# Side-chain swaps in a minibinder against a Lentzea DUF4375 protein

The target is a DUF4375 domain-containing protein from Lentzea guizhouensis. Its binding site comprises several strands, neighbouring loops and a few charged helical residues.

Target sequence: MTYASRMGERRTWRDVDGERVEGTWRHVFVSDGQAWCLVDLFVYADGMVDCWGLMTFDELTQRFASGRMTTSPPQGARGSADVLMEWTFDEPQSWLSTEGLLGELRDAIEELNGRPTSTQRCLAAVEVFRRNQTEDNRAVLRAAYQAIPEHLRIRALEDADTRDWPLAVLAAGPGNRFEFHGVERVVTEEMHAAELRYFDEREEWLNRSRRDERSPAR

Starting 90-residue minibinder: MSKKNGLLLMIDIKVKIDDDESAEKVKSIIAKLLSIFLGLDPDVDDVEVKLEDNELEVYIYDDDDDDDDEYRVTVEKDGDDVRITIEKVD

A model of the two together, with the target as the first chain:
Amino acid sequence: MTYASRMGERRTWRDVDGERVEGTWRHVFVSDGQAWCLVDLFVYADGMVDCWGLMTFDELTQRFASGRMTTSPPQGARGSADVLMEWTFDEPQSWLSTEGLLGELRDAIEELNGRPTSTQRCLAAVEVFRRNQTEDNRAVLRAAYQAIPEHLRIRALEDADTRDWPLAVLAAGPGNRFEFHGVERVVTEEMHAAELRYFDEREEWLNRSRRDERSPAR
Amino acid sequence: MSKKNGLLLMIDIKVKIDDDESAEKVKSIIAKLLSIFLGLDPDVDDVEVKLEDNELEVYIYDDDDDDDDEYRVTVEKDGDDVRITIEKVD
């Protein structure tokens, strides 16, 4: 496989017994004992990962847990790329956590197989909860919401003003505490009812938008 | 220093090759660093790297919407040492 695949599509593949297995890639730091090497990490539809060697997803998570891989090298660590560049991390602050990267890779595997992502599963779970508001259905919604990689939650509803607030409120439920972007909150009955109305209004808005796009321009 | 809830990344880089080929490789490496540290997925054409008079200049083009996330990249070169600072501006 070559790295020269098209920019923006992040598409690759490998041959397994004559079958093409589709894949994609991300970037990560891997320790060689001296430096954190900036490398490509390839993930495939069959769940295998290639990052300085082919491995299972479980083996990948163990490499992160053992400190051999990271998205966030510590201050003062040395970095390296292609033996051509070396540097020292001074004040590294990474938007992408290890948990975030692993979540993205799991979603990538699902997408490569035509299955729903974590975000899509959460949106489906909120619809089930809205139609039948049991605590069992809330627990499913909560689990689905928490399964969205944290850095992706803010865009799950595609609503920049509201962000993921409605999901967080409905997932927590009345009388319960939750943390929302660093701030502890308690869900009231009024808050919960308001966010159920949010989804009613969102559904109505989305349905109108789809009809408007299908209508001939006048 | 942190500005308006931005992310701050400071990297001291030693460039092993100091020519036009080094500039292209730095461009690729910076794009990868932006992917990891800032969650950006810049098109290669949105990142320009120039080496002029021992100064490495890096430009990242994004939407000029004042309410969108913007990033300021500062590149300082002293001989073979390069410091790249990336901060989020509001």

All structures and binding outcomes here are computed, not measured. Swaps are always in the binder, and each mutant is made from and compared with the best design so far.

## p.Gly6Gln + p.Leu40Lys

Neither Gly6, in the binder's first strand, nor loop residue Leu40 touches the target consistently. The pair is predicted to improve binding and is carried forward. Gln6 hydrogen-bonds to target Gln93, and binder Leu8 and Lys88 now meet target Trp95. These gains may offset placing Lys40 near the like-charged target Arg155, although neither swap is isolated.

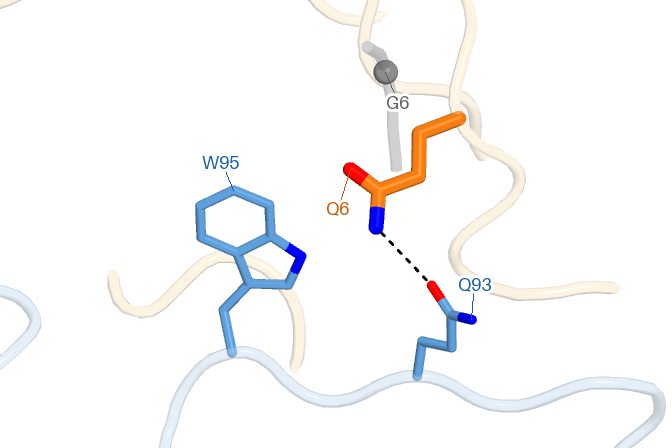
The p.Gly6Gln swap beside target Gln93 and Trp95, with the old side chain gray, the new one orange and target residues blue. These views use one predicted model apiece and draw its polar contacts as dashes; some don't hold up in repeat predictions, and the text doesn't count them.

## p.Gln6Ile + p.Pro42Glu

Gln6 holds its hydrogen bond to target Gln93, while loop residue Pro42 grazes target Arg10. This mutant is predicted to be neutral and is not kept. Ile6 cannot make the side-chain bond, and Glu42 only brushes Arg10, suggesting that the bond is dispensable.

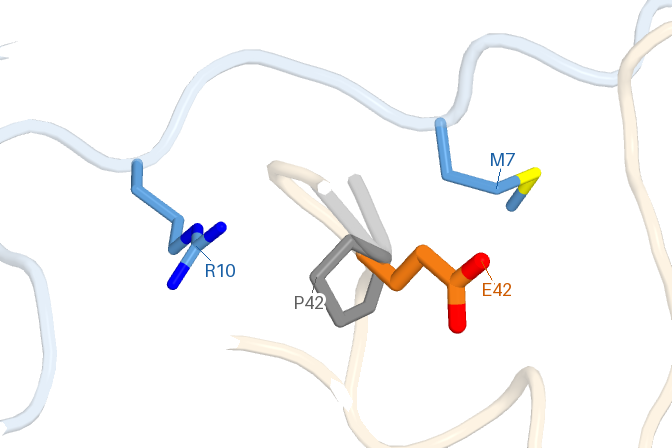
The p.Pro42Glu swap with target Met7 and Arg10.

## p.Phe37Asp

Phe37, in the binder's first helix, lies against target Phe29, Phe89, Pro92, Gln93 and Ser94 and forms a backbone hydrogen bond with Trp95. Its replacement is predicted to be damaging. Asp37 only skims target residues 93–95, the binder shifts, and neighbouring contacts disappear. A small carboxylate probably cannot substitute for a ring in this largely nonpolar pocket.

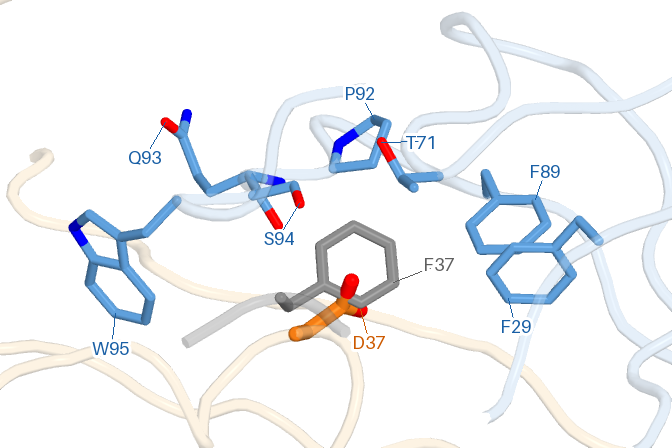
The p.Phe37Asp swap among target Phe29, Thr71, Phe89, Pro92, Gln93, Ser94 and Trp95.

## p.Lys27Leu + p.Asp69Thr

Lys27 in the first helix and Asp69 in a loop have no lasting target contacts. Both swaps together are predicted to be tolerated, but are not adopted. The new residues also stay clear of the target, which likely explains the indifference.

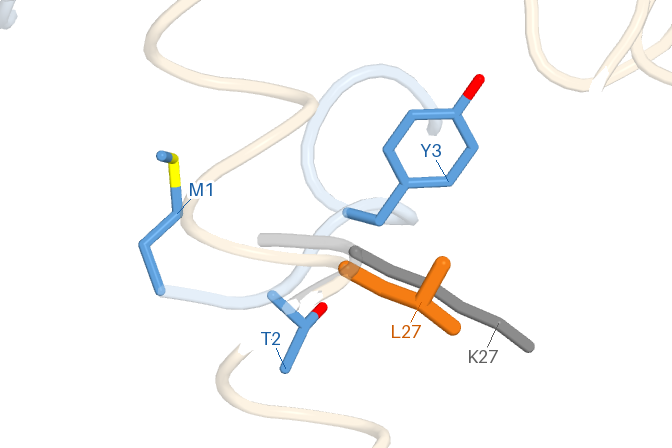
The p.Lys27Leu swap with target Met1, Thr2 and Tyr3.

## p.Met10Pro + p.Lys27Glu

Met10, in the first strand, touches target Asp90 and pairs with its backbone; Lys27 is off the interface. The mutant is inferior by the score. Pro10 retains a backbone bond and also touches target Glu91, but binder residues 7–9 lose contacts. Proline's constrained backbone may distort the strand, though an effect of the noncontacting Glu27 cannot be excluded.

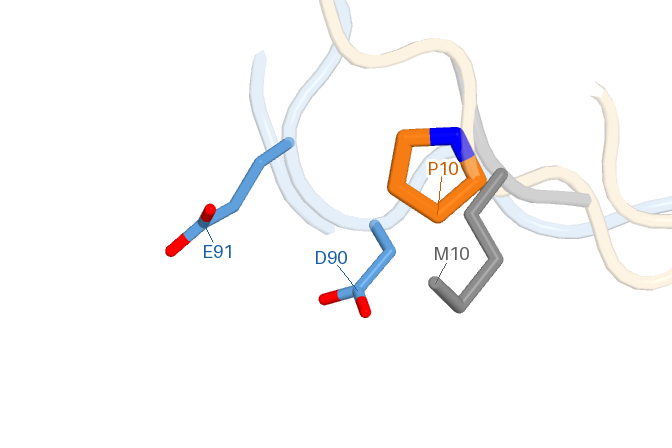
The p.Met10Pro swap beside target Asp90 and Glu91.

## p.Lys4Ile

Lys4 sits in the binder's N-terminal loop without a stable target partner. The swap is predicted to leave binding about unchanged and is set aside. Ile4 finds no partner either, so its added hydrophobicity presumably goes unused.

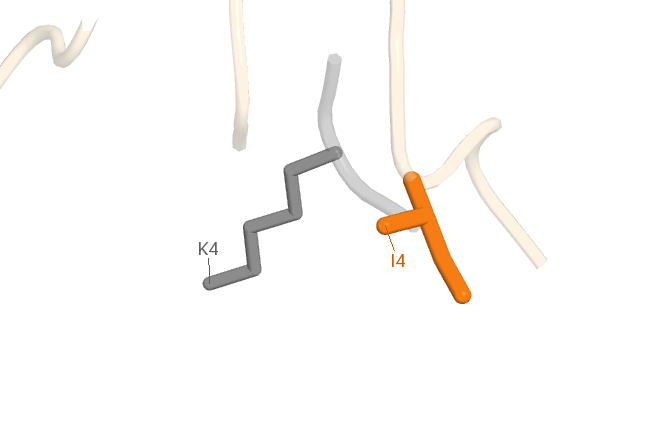
The p.Lys4Ile swap, with no target residue near enough to draw.

## p.Leu33Asp

Leu33, in the first helix, nestles against target Phe29, Leu38 and Trp87. Aspartate here is predicted to be severely deleterious. The mutant cannot be placed reliably on the target, so its contacts are unknown. Burying a charge among these nonpolar side chains is the likely problem.

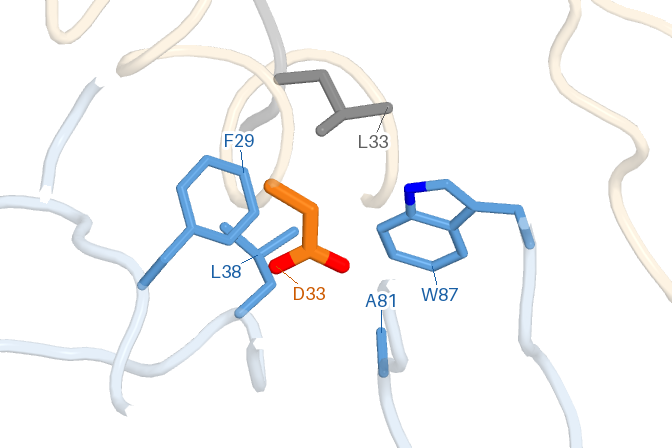
The p.Leu33Asp swap, overlaid on the earlier pose, with target Phe29, Leu38, Ala81 and Trp87.

## p.Leu38Ile

Binder Leu38, in the first helix, makes only glancing contact with target Trp95. The swap is predicted to be beneficial and joins the best design so far. Ile38 is equally peripheral, but binder Ile36 gains a backbone bond to Trp95, Val44 meets target Glu9, and Asp68 forms a salt bridge with target Arg163. A few other contacts are lost. The branched side chain may act indirectly, by adjusting how the helix sits.

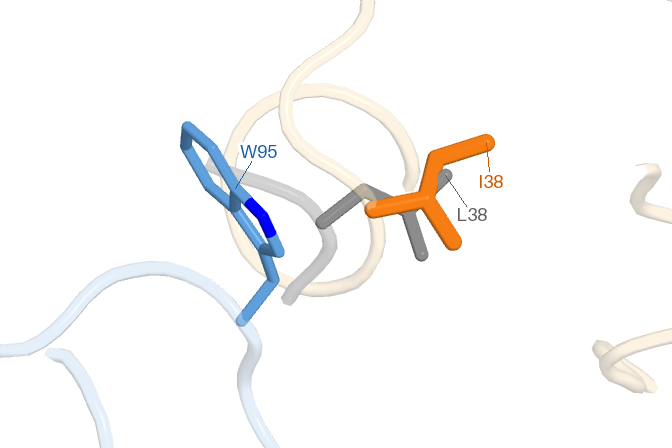
The p.Leu38Ile swap beside target Trp95.

## p.Lys14Trp + p.Asp43His

Lys14, in the first strand, brushes target Leu84, Met85 and Glu86, and loop residue Asp43 grazes target Glu9. These swaps are predicted to impair binding. Trp14 makes a backbone bond with Glu86, but His43 has no steady partner, and the recently gained Val44 and Asp68 contacts vanish. Those losses may outweigh the added bond.

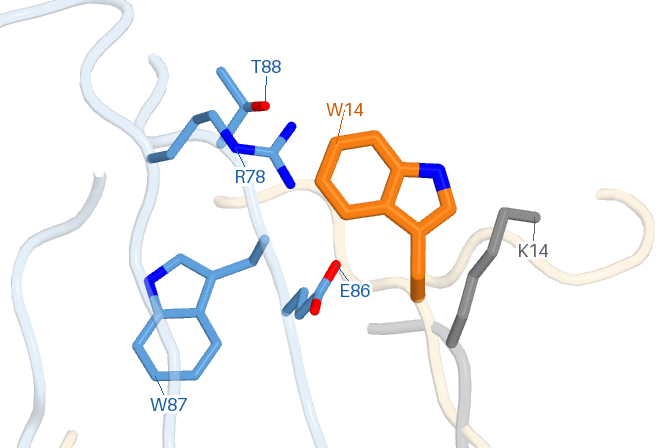
The p.Lys14Trp swap with target Arg78, Glu86, Trp87 and Thr88.

## p.Leu9Val + p.Ile29Leu + p.Leu38Ile-site swap p.Ile38Met + p.Asp65Met

Strand residue Leu9 contacts target Phe89 and Pro92, and helical Ile29 contacts target Ala81 and Met85. Ile38 and loop residue Asp65 skim target Trp95 and Ala160, respectively. By the score, the combination is inferior. Val9 no longer reaches Pro92, Leu29 trades Ala81 for target Trp87, Met38 stays marginal and Met65 is unengaged. The binder shifts and loses hydrogen bonds to target Gln93 and Trp95, suggesting that shape matters alongside hydrophobicity.

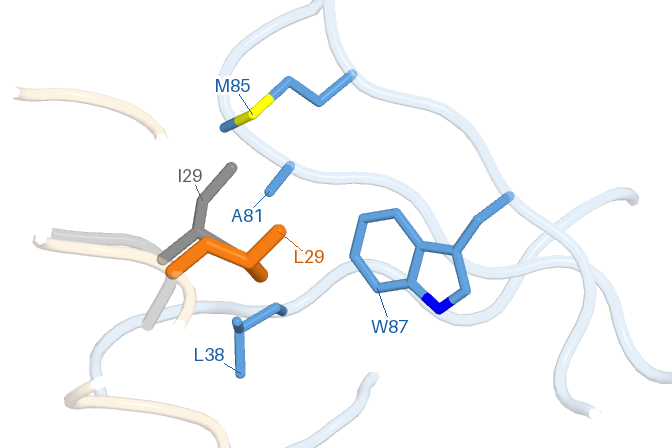
The p.Ile29Leu swap with target Leu38, Ala81, Met85 and Trp87.

## p.Ile13Met

Ile13, in the first strand, rests on target Met85 and Trp87. Methionine is predicted to be tolerated, though it is not retained. It touches the same two residues, so this patch appears to accept either nonpolar shape.

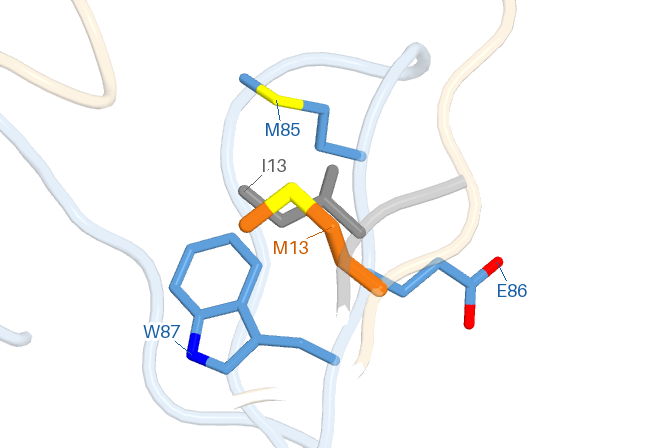
The p.Ile13Met swap beside target Met85, Glu86 and Trp87.

## p.Asn5Gln + p.Ser22Asn + p.Glu52Asp + p.Thr85Arg

Ser22 lies in the binder's first helix and the other three in its strands; none contacts the target steadily. The set is predicted to be strongly advantageous, and all four swaps are carried forward. Only Asn22 engages the target, at Met85, while binder Lys25 gains contact with target Asp82. Better coverage of this edge may help, but it hardly explains so large a gain, and no single swap can be credited.

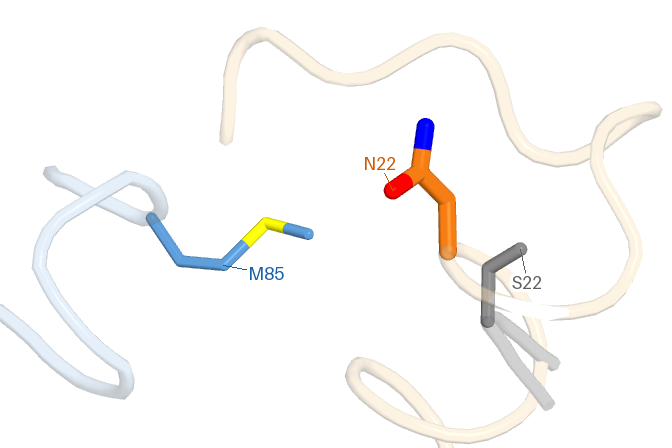
The p.Ser22Asn swap beside target Met85.

## p.Asn22Thr + p.Lys40Glu + p.Asp41Glu + p.Tyr71Glu

Asn22 touches target Met85, Lys40 lies near target Arg155, loop residue Asp41 forms a salt bridge with target Arg10, and strand residue Tyr71 grazes target Trp95. The mutant is far inferior by the score. Glu40 now pairs with Arg155, and Glu41 keeps Arg10 while adding a hydrogen bond to target Arg6. However, Thr22 and binder Lys25 leave Met85, Glu71 is unengaged, and Ile36 loses its bond to Trp95. Improved charge pairing apparently does not compensate.

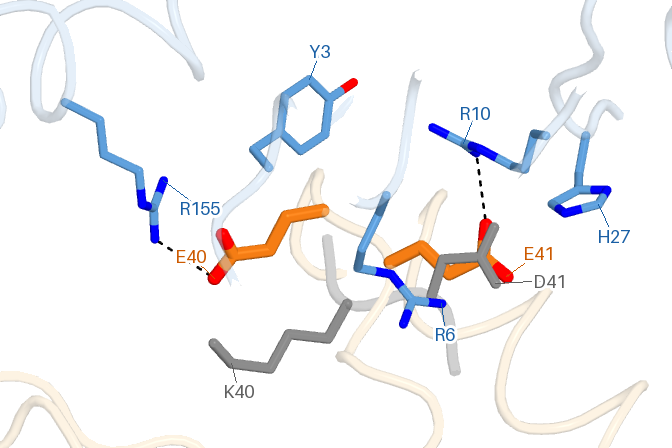
The p.Asp41Glu and p.Lys40Glu swaps with target Tyr3, Arg6, Arg10, His27 and Arg155.

## p.Leu8Lys

Leu8, in the first strand, shares a backbone hydrogen bond with target Gln93. Lysine is predicted to impair binding greatly. The bond disappears, Lys8 merely brushes target Glu91, and binder Asn22 and Val44 lose contacts. Because the bond involves the backbone, the side chain probably matters by holding the strand in position.

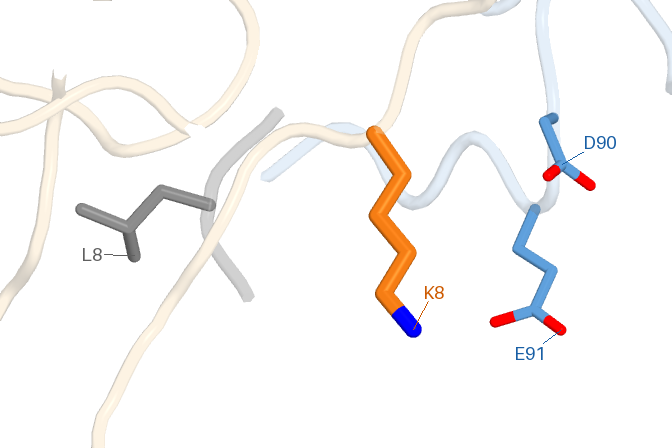
The p.Leu8Lys swap near target Asp90 and Glu91, with the old binder overlaid on the new pose.

## p.Lys4Ile + p.Leu8Lys

Lys4 has no target partner, and Leu8 is bonded to target Gln93. Together the swaps are predicted to be highly damaging. Ile4 remains unengaged, Lys8 only grazes target Asp90, and the binder shifts, losing the Asn22 and Lys25 contacts with target Met85. The single mutants point to Lys8 as the likely cause.

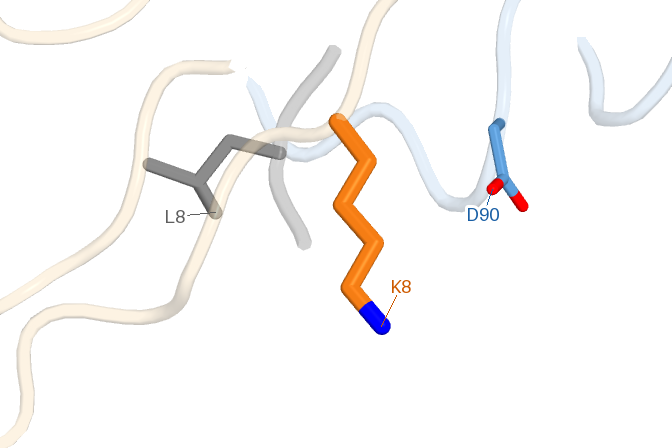
The p.Leu8Lys swap near target Asp90, with the old binder overlaid on the new pose.

## p.Ile36Thr + p.Asp43Ser + p.Asp65Glu + p.Asp66Asn

Helical Ile36 contacts target His27, Phe29 and Thr71 and makes backbone bonds with Trp95 and Leu96. In the loops, Asp43 skims target Glu9, Arg10 and Trp25, Asp65 grazes target Arg155, and Asp66 touches target Ala160. This combination is predicted to be strongly deleterious. Thr36 keeps only Phe29, and the three loop residues disengage. A smaller, more polar residue probably underfills the pocket, although the loop swaps may share responsibility.

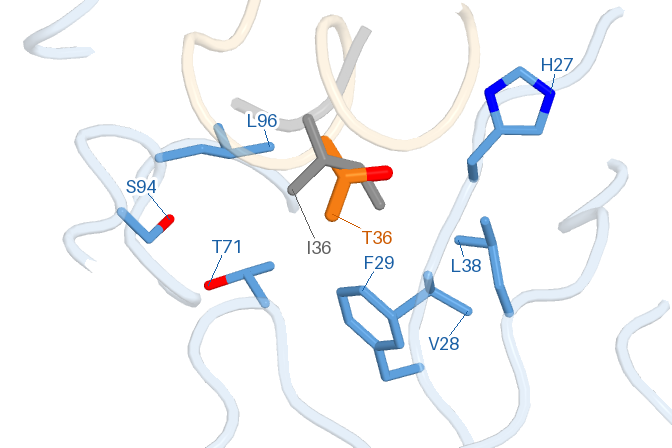
The p.Ile36Thr swap among target His27, Val28, Phe29, Leu38, Thr71, Ser94 and Leu96.

## p.Asn54Asp

Asn54 occupies a binder loop away from the target. The swap is predicted to impair binding substantially. Asp54 makes no contact either, yet binder Asn22, Val44 and Asp67 lose their hold on target Met85, Arg10 and Arg155, respectively. Local contacts do not explain this result.

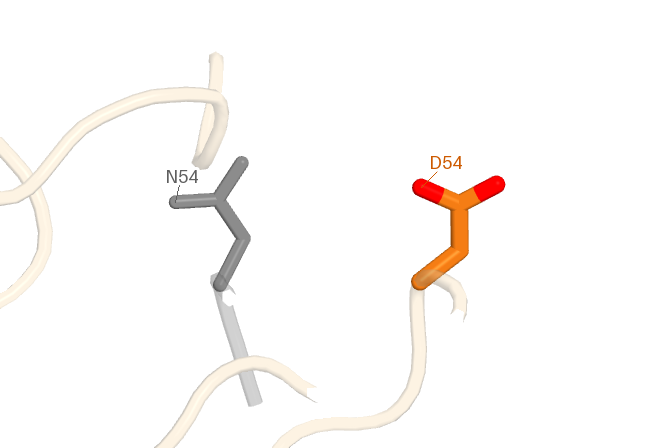
The p.Asn54Asp swap, with the old binder overlaid on the new pose and no target residue near enough to draw.

## Final design and interface preferences

The best design overall carries p.Asn5Gln + p.Gly6Gln + p.Ser22Asn + p.Leu38Ile + p.Leu40Lys + p.Glu52Asp + p.Thr85Arg. It is far superior to the start by the score, and its interface is modelled with confidence.

Final sequence: MSKKQQLLLMIDIKVKIDDDENAEKVKSIIAKLLSIFIGKDPDVDDVEVKLDDNELEVYIYDDDDDDDDEYRVTVEKDGDDVRIRIEKVD

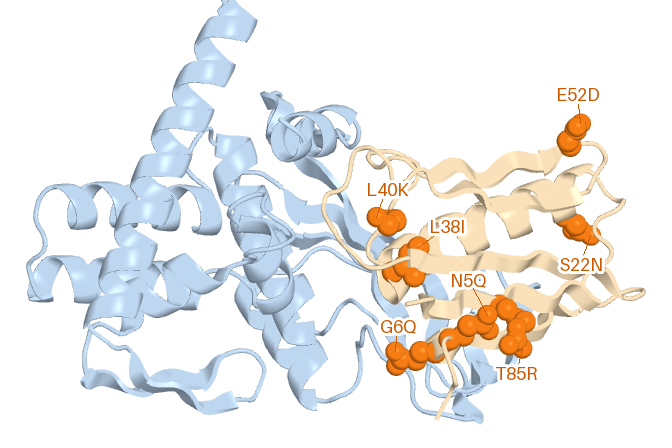
The final complex, with the target pale blue, the binder pale orange and side chains that differ from the start as orange spheres.

The predictions favor a binder strand that pairs with the target backbone, through Leu8 to target Gln93 and Met10 to target Asp90. Nonpolar side chains at binder positions 9, 11 and 13 cover target Pro92, Phe89, Trp87 and Met85, with isoleucine or methionine acceptable at 13. Beside this strand, the helix supplies the large hydrophobic residues Ile29, Leu33, Ile36 and Phe37, and isoleucine is preferred to leucine at 38.

At the rim, binder Asn22 and Lys25 cover target Met85, and Lys32 pairs with target Asp40. Acidic binder residues 41, 45 and 67 meet target Arg10, Arg6 and Arg155, respectively, although an extra salt bridge does not guarantee a predicted gain.

The predictions disfavor aspartate at binder positions 33, 37 and 54 and lysine at 8. Proline at 10 and threonine at 36 are also suspect, though each appears only alongside other swaps.